The starting design was a nanobody (VHH) modelled against Immunity protein 8 from Bacillota, with all three of its CDR loops at the interface. All structures and binding effects described here were computed, and none was measured.

Target sequence: MVVPVLKATHTFFEPETEDDFCIAVVADIGVLNSDGADQFYFSVISPKAIIKELEDVKVLNGRGYLIVQKFNLDIVRKEINKILEDCIRPTWDEVAKAINRHLNWEYDNIQYETLEEAMARLNKDN

Starting nanobody: QVQLVETGGGLVQAGGSLRLSCATSGFDFDRYWVGWYRQAPGKERELVASIFRLNFPQYADSVKGRFTISRDNAKNTISLEMNSLKPDDTAVYYCNILGPPPLREDNWGQGTQVTVSS

A model of the two together, with the target as the first chain:
Amino acid sequence: MVVPVLKATHTFFEPETEDDFCIAVVADIGVLNSDGADQFYFSVISPKAIIKELEDVKVLNGRGYLIVQKFNLDIVRKEINKILEDCIRPTWDEVAKAINRHLNWEYDNIQYETLEEAMARLNKDN
Amino acid sequence: QVQLVETGGGLVQAGGSLRLSCATSGFDFDRYWVGWYRQAPGKERELVASIFRLNFPQYADSVKGRFTISRDNAKNTISLEMNSLKPDDTAVYYCNILGPPPLREDNWGQGTQVTVSS
């Protein structure tokens, strides 16, 4: 069985206010007693930010979010560790897919188009 | 697949203003933060602003209060309004996601040059 471990968390920006924020967070998650990690992306969001977005959209899908009153990475790390407790599987790919139900795995089926493919699509729209 | 194309750069006097636009396609705005990066000659590319969904902008300290990032869903564009420009803002500006390195690293465009003269 492959046991996931949280190795680090990273942010790109600091919240400007204590209770109204939405911050991108990256979790580095790998195998216990092994080097390396995959990146998992999510947003840490306050209730005030949710209310603000809901003024402009009818639905905010909760996947990929952790909802907290105040931004605190220790609280975020504790919640990630709870998620990881339920993500032990026979292979890393199965572990990462289980985590991906909550946090966005960097290798989840993201379709890439080449620059040539993108330019062809844009030219057809002209 | 993600495609992001930058326009709106130019030459401007210090204290002036410019508006950059990023045409976006091929990705889910509900999943990805999109940002403006800049790279001056001899320096590393730096993230200066980002936006998630409609209401979640963020700014680097060096541009806070002078730059405004916004999203126009009708046009599928992300804009950077730059005011009170300084010579230190001179750089090539790029838009890209903050998200997964494989997607981000494959989608760097040509960028748009901003030159601020003293």

Numbering is sequential along each chain, not by an antibody scheme. In CDR1, W33 lay against target C22, I23 and A24 and hydrogen-bonded to S43. In CDR2, F56 rested on a largely hydrophobic target patch around I45, while R53 and N55 engaged the acidic patch of target E53 and D56. Framework L47 met target F12 and F13, and CDR3 ran past target Y41 to the loop around E106.

Variant 1 examined D106->L, at a CDR3 aspartate with no lasting target contact. Predicted binding was essentially unaffected. Leucine found no stable partner either, which probably explains why losing the charge mattered little. The starting design remained the reference, the best design so far and the base for the next change.

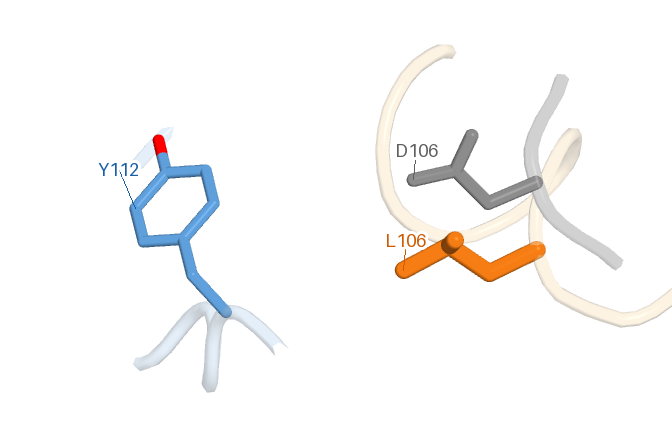
D106->L is shown with target Y112, with the old side chain gray, the new one orange and the target residue blue. These views use one predicted model apiece and draw its polar contacts as dashes; the description keeps to bonds found in a majority of the models.

Variant 2 made S50->N + L54->F in CDR2, where serine had grazed target F13 and leucine had leaned on target D56. So changed, the nanobody was predicted to bind less strongly. N50 settled against F13, but F54 only skimmed target E53 and V57, and binder R53 left target L60. The bulky ring may have disturbed its neighbor, though neither change was tested alone.

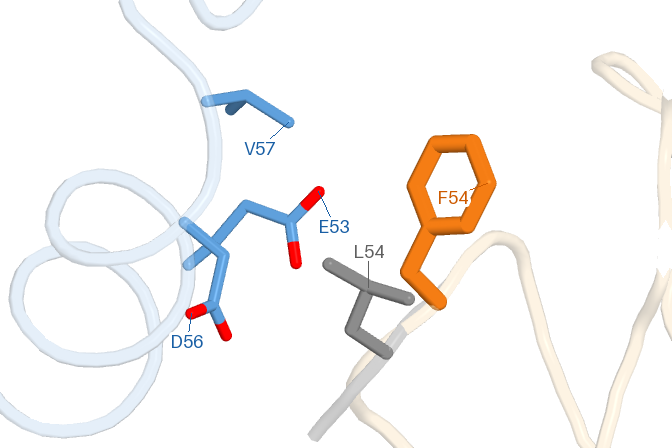
L54->F is shown with target E53, D56 and V57.

Variant 3, W33->M + G99->M + P100->H, replaced the tryptophan over target C22 to A24, a glycine whose backbone bonded to target Y41, and a proline against target E106 and I110. Relative to the reference, the modelled association weakened. M33 kept only A24, M99 met Y41, and H100 reached target H10, F12 and Q39. The nanobody moved, and CDR3 lost target Y107 and I110, so the new contacts apparently did not repay the losses.

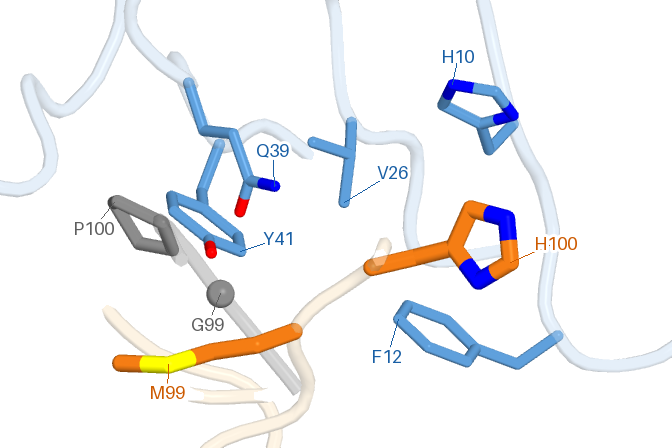
P100->H and G99->M are shown with target H10, F12, Q39 and Y41, the old binder overlaid on the new pose.

Variant 4 made Q58->N + P101->F. The glutamine had rested on target F13, and the proline on target Q39 and Y41. Taken together, the changes appeared to favor binding in the model, and this became the reference. N58 kept F13, which binder S50 now also pressed against, while F101 only brushed target Q39 and E106. The salt bridge from binder K64 to target E16 disappeared. A shorter amide may have let CDR2 sit closer, but the credit could not be divided.

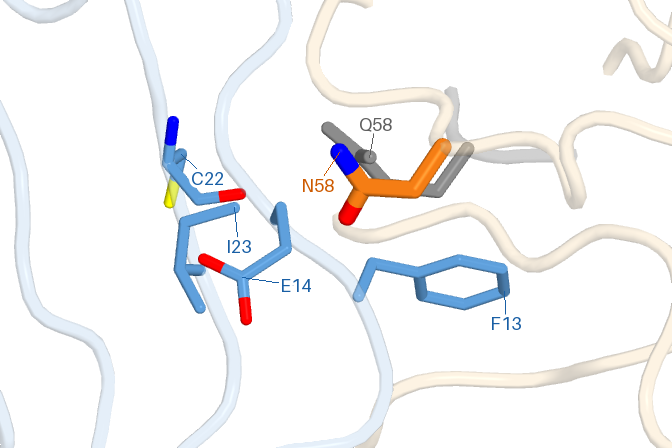
Q58->N is shown with target F13, E14, C22 and I23.

Variant 5 made G99->I + P100->K. In the new reference, the glycine lightly touched target F12, and the proline grazed target Q39 and E106. With both changes installed, the nanobody was predicted to be a roughly equivalent binder, and neither was kept. I99 lay against target Y41 and K100 formed a salt bridge with E106, so attractive-looking contacts brought no net gain.

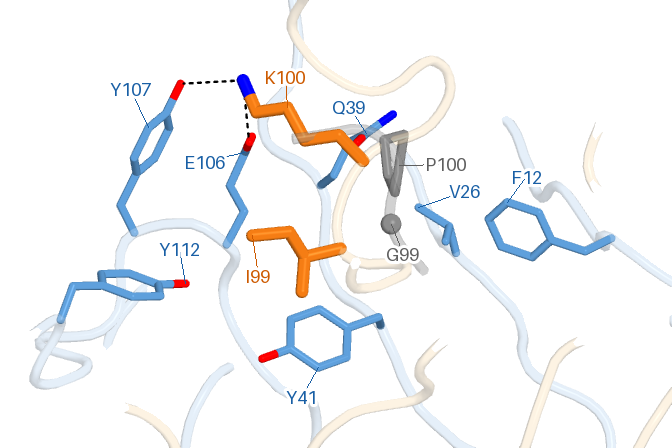
P100->K and G99->I are shown with target F12, Q39, Y41 and E106.

Variant 6 examined W33->M + N58->V, replacing the tryptophan on the target's C22 to A24 strand and the asparagine on target F13. Predicted binding was greatly diminished. The nanobody could not be placed reliably, so no new contacts could be read. Loss of the broad, rigid indole was a plausible cause, although valine may have contributed.

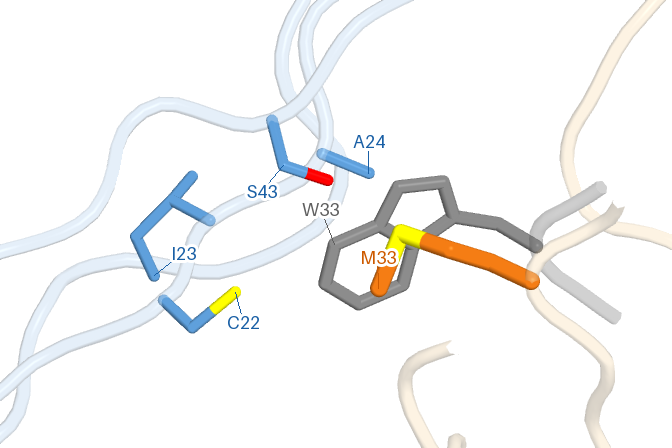
W33->M is shown with target C22, I23, A24 and S43.

Variant 7, W33->I + L54->R, replaced the same tryptophan and a leucine in glancing contact with target E53 and D56. Changed this way, the nanobody was expected to bind far less strongly. I33 reached only target A24, R54 formed no salt bridge despite the nearby acids, and the nanobody shifted, taking its F56 off target I45. Like methionine, isoleucine probably covered too little of the strand, and it could not donate a hydrogen bond to target S43.

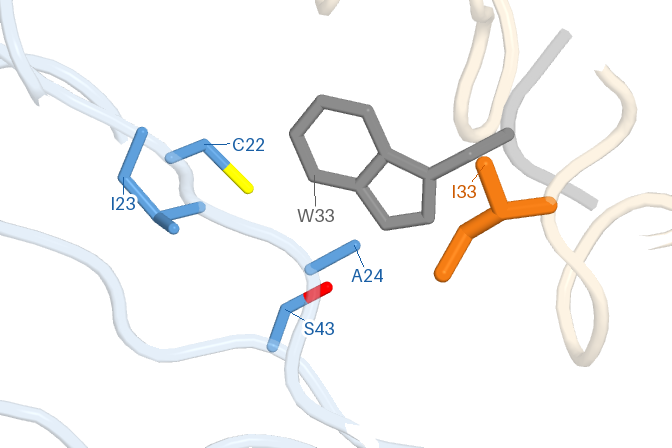
W33->I is shown with target C22, I23, A24 and S43.

Variant 8, L54->F + Y59->A, changed that leucine and a tyrosine at the edge of target F13. Compared with the reference, the computed association weakened greatly. F54 grazed target E53, A59 grazed F13, and binder K64 regained its salt bridge to target E16. These contacts did not explain so large a loss, though both variants containing F54 had now fared poorly.

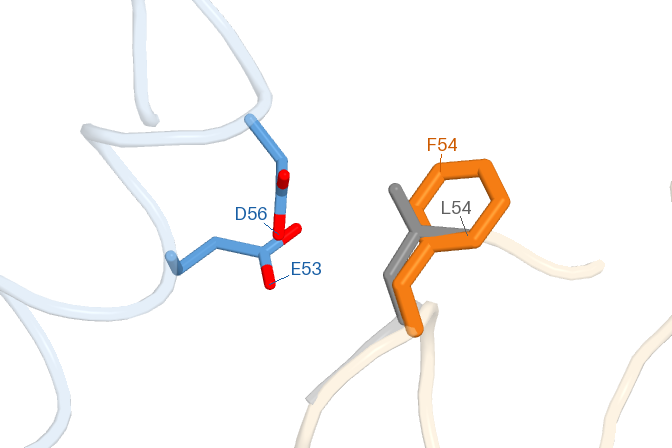
L54->F is shown with target E53 and D56.

Variant 9 made G99->I, at the glycine that just reached target F12. On its own, the change appeared to favor predicted binding, and it joined the reference. Isoleucine nestled among target F12, V26 and Y41, although binder Y32 lost Y41. It probably filled a hydrophobic hollow that glycine had left empty. The comparison also suggested that P100->K had cancelled this benefit in variant 5.

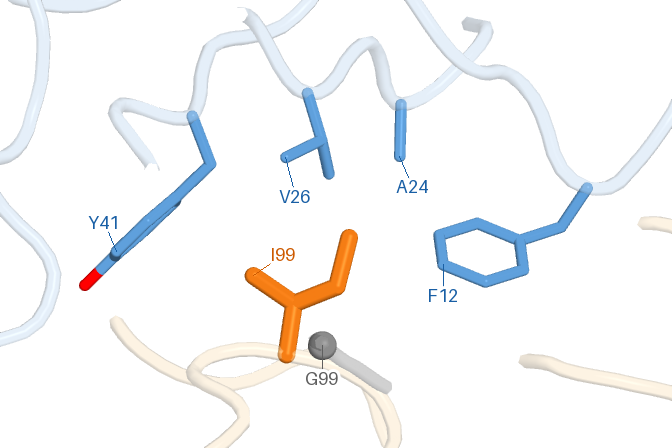
G99->I is shown with target F12, A24, V26 and Y41.

Variant 10 made F52->K in CDR2, where the ring had lain against target Y65. With lysine installed, the nanobody was modelled as a far inferior binder. The lysine hydrogen-bonded to target S43 and Y65, but the nanobody moved, losing the contacts of its S50 with target F13 and its R53 with target L60. In this setting, the new bonds may not have paid for placing a charge where a nonpolar ring had been.

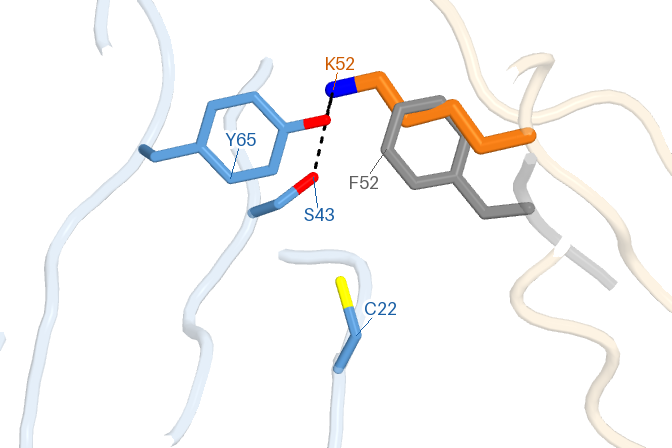
F52->K is shown with target C22, S43 and Y65.

Variant 11 examined Y59->N, at the tyrosine bordering target F13. Computed binding was about the same, and the reference stood. N59 made a backbone hydrogen bond to target E16. The aromatic ring therefore seemed dispensable here, at least with asparagine in its place.

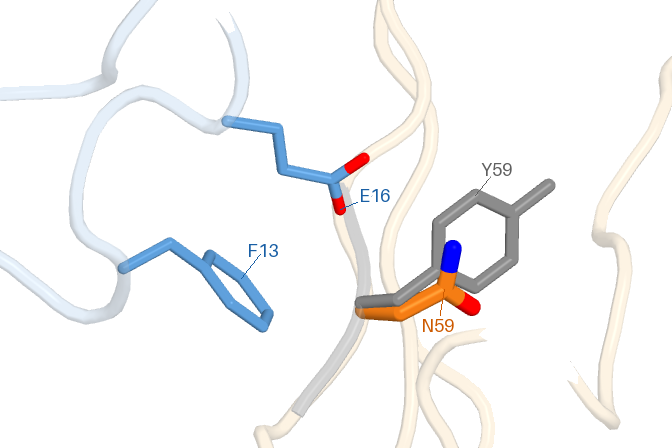
Y59->N is shown with target F13 and E16.

Variant 12 made F29->H, at a CDR1 residue with no persistent target partner. So changed, the nanobody was predicted to bind about as strongly, and the change was not kept. Histidine did not engage the target either, as might be expected outside the binding surface.

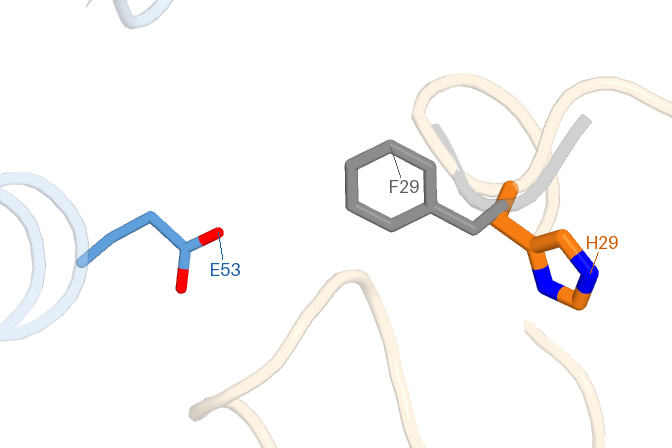
F29->H is shown with target E53.

Variant 13 made L54->G + N55->G + I99->V. The leucine had skimmed target E53, D56 and V57, the asparagine had hydrogen-bonded to both acids, and the isoleucine had met target F12, V26 and Y41. Relative to the reference, the predicted association weakened. Neither glycine held the target, valine fell short of V26, and binder R53 lost its close fit against target E53 and L60. Lost contacts and a more flexible CDR2 could both have contributed.

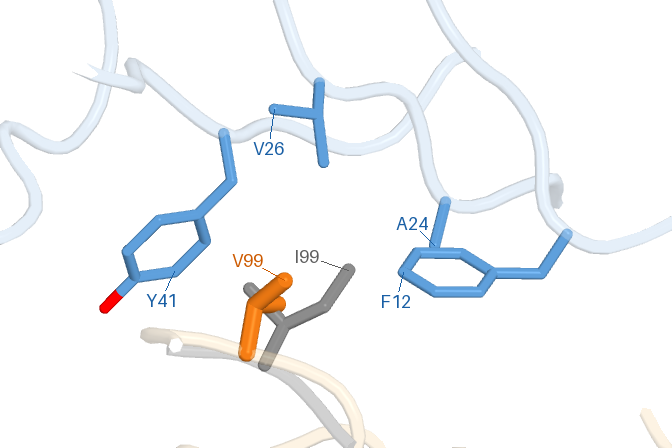
I99->V is shown with target F12, A24, V26 and Y41.

Variant 14 made N58->F + Y59->W + L98->A. The asparagine had rested on target F13 and bonded to the backbone of target C22, the tyrosine had grazed F13, and the leucine had covered target F12. Together, the changes appeared to disfavor binding strongly in the model. F58 kept F13 without the hydrogen bond, W59 and A98 held nothing, and the repositioned nanobody drew its L47 and S50 off F13. The fit around both target rings had apparently loosened.

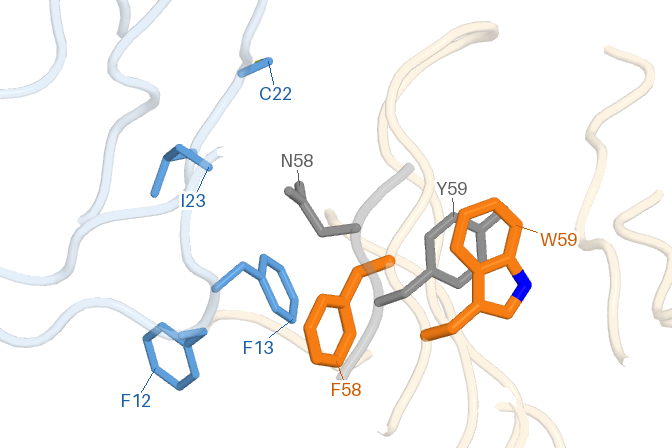
N58->F and Y59->W are shown with target F12, F13, C22 and I23.

Variant 15 made F52->K + N55->H + P57->I. The phenylalanine had met target Y65, the asparagine had bonded to target E53 and D56, and the proline had no regular partner. With all three installed, the nanobody was predicted to be a superior binder and became the reference. The lysine hydrogen-bonded to Y65, H55 lay against E53 while bonding to both acids, and I57 stayed clear of the target. Binder W33, R53 and L54 gained hydrogen bonds to target S43, V59 and E53, respectively. Since F52->K alone had cost so much on the same reference, one or both companions probably adjusted the loop to accommodate it.

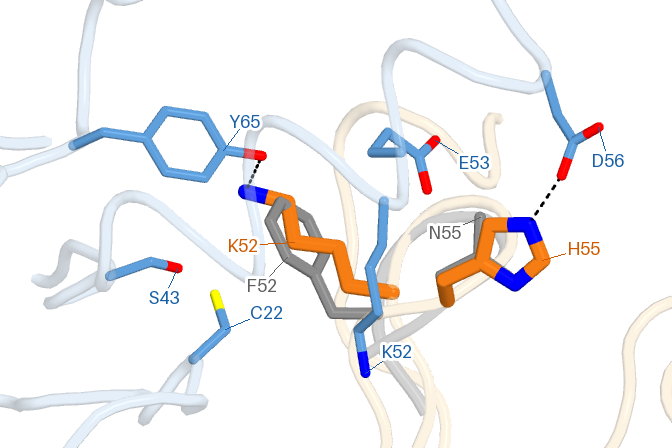
N55->H and F52->K are shown with target S43, E53, D56 and Y65.

Variant 16 examined N58->F, at the asparagine that touched target F13 and bonded to the target C22 backbone. Modelled binding was greatly diminished. The ring still met F13, but the hydrogen bond vanished and the nanobody shifted, pulling its L47 off target F12 and F13 and its S50 off F13. This isolated change suggested a site suited to a compact polar group, with little room for a ring.

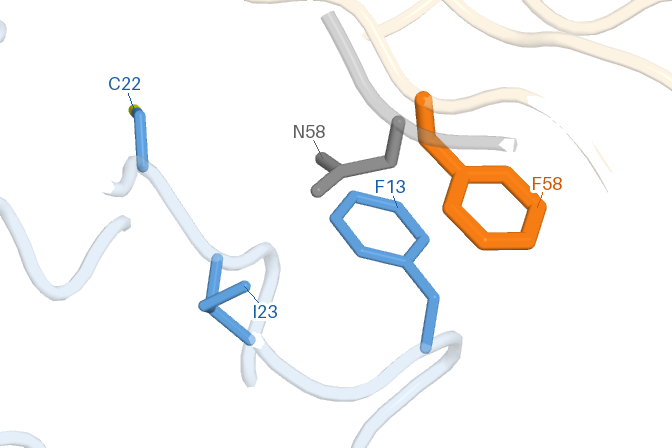
N58->F is shown with target F13, C22 and I23.

Variant 17, N58->S + L103->W, changed the same asparagine and a CDR3 leucine that brushed target N109. Changed this way, the nanobody was expected to bind less strongly. Serine retained target F13 but not the bond to target C22, and W103 found no lasting partner. Serine was perhaps too short to reach the backbone, though the tryptophan's share was unknown.

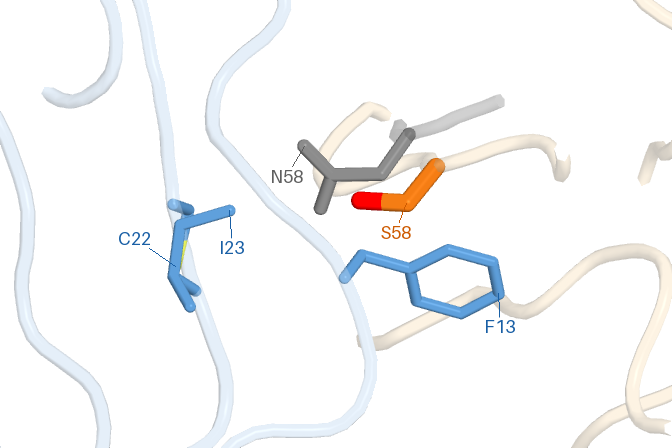
N58->S is shown with target F13, C22 and I23.

Variant 18, N58->E + P100->S, replaced that asparagine and a proline now seated on target Y41 and E106. Against the reference, the computed association weakened greatly. In an altered pose, E58 touched target F13 and I23 without bonding to C22, and S100 made only a backbone hydrogen bond to Y41. Unlike asparagine, charged glutamate cannot donate a side-chain hydrogen bond, which may have mattered alongside the loss of proline's rigidity.

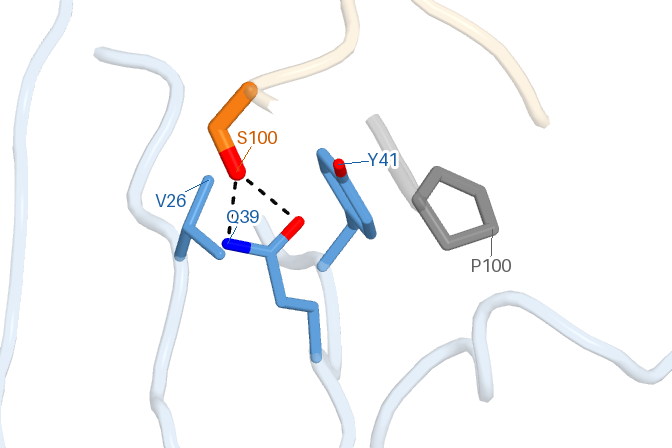
P100->S is shown with target V26, Q39 and Y41, the old binder overlaid on the new pose.

The best design overall was variant 15, carrying F52->K + N55->H + P57->I + Q58->N + G99->I + P101->F. It was predicted to bind far better than the starting design, with a confidently modelled interface.

Final nanobody: QVQLVETGGGLVQAGGSLRLSCATSGFDFDRYWVGWYRQAPGKERELVASIKRLHFINYADSVKGRFTISRDNAKNTISLEMNSLKPDDTAVYYCNILIPFPLREDNWGQGTQVTVSS

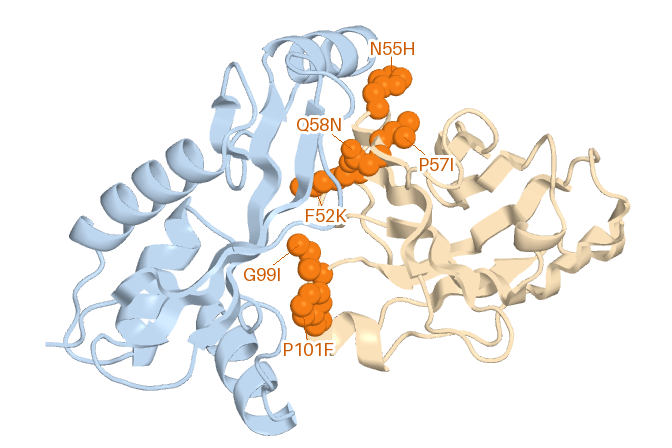
The whole final complex is shown with the target pale blue, the binder pale orange and the side chains that differ from the start as orange spheres.

For this target, the predictions favored hydrophobic cover joined to well-placed hydrogen bonds. They favored tryptophan at binder position 33, over target C22 and A24, and asparagine at 58, beside target F13 and bonded to the C22 backbone. At 99 they favored a branched hydrophobe long enough to reach target V26, and isoleucine there was the only gain traced to a single change. Binder L47 and L98 covered the target's F12 and F13 patch, F56 covered the patch around target I45, and P100 sat on target Y41, though none was varied alone. Facing target E53 and D56, the favored design had a positive R53 and a hydrogen-bonding H55, and it accepted lysine at 52 only alongside H55 and I57.

Changes at binder positions 29 and 106 made little predicted difference, and added salt bridges to target E16 or E106 did not signal improvement. The predictions argued against a ring at 58 and an unaccompanied lysine at 52. Less certainly, because the changes came in groups, they also argued against shrinking W33, replacing N58 with valine, serine or glutamate, enlarging L54, or stripping positions 54 and 55 down to glycine.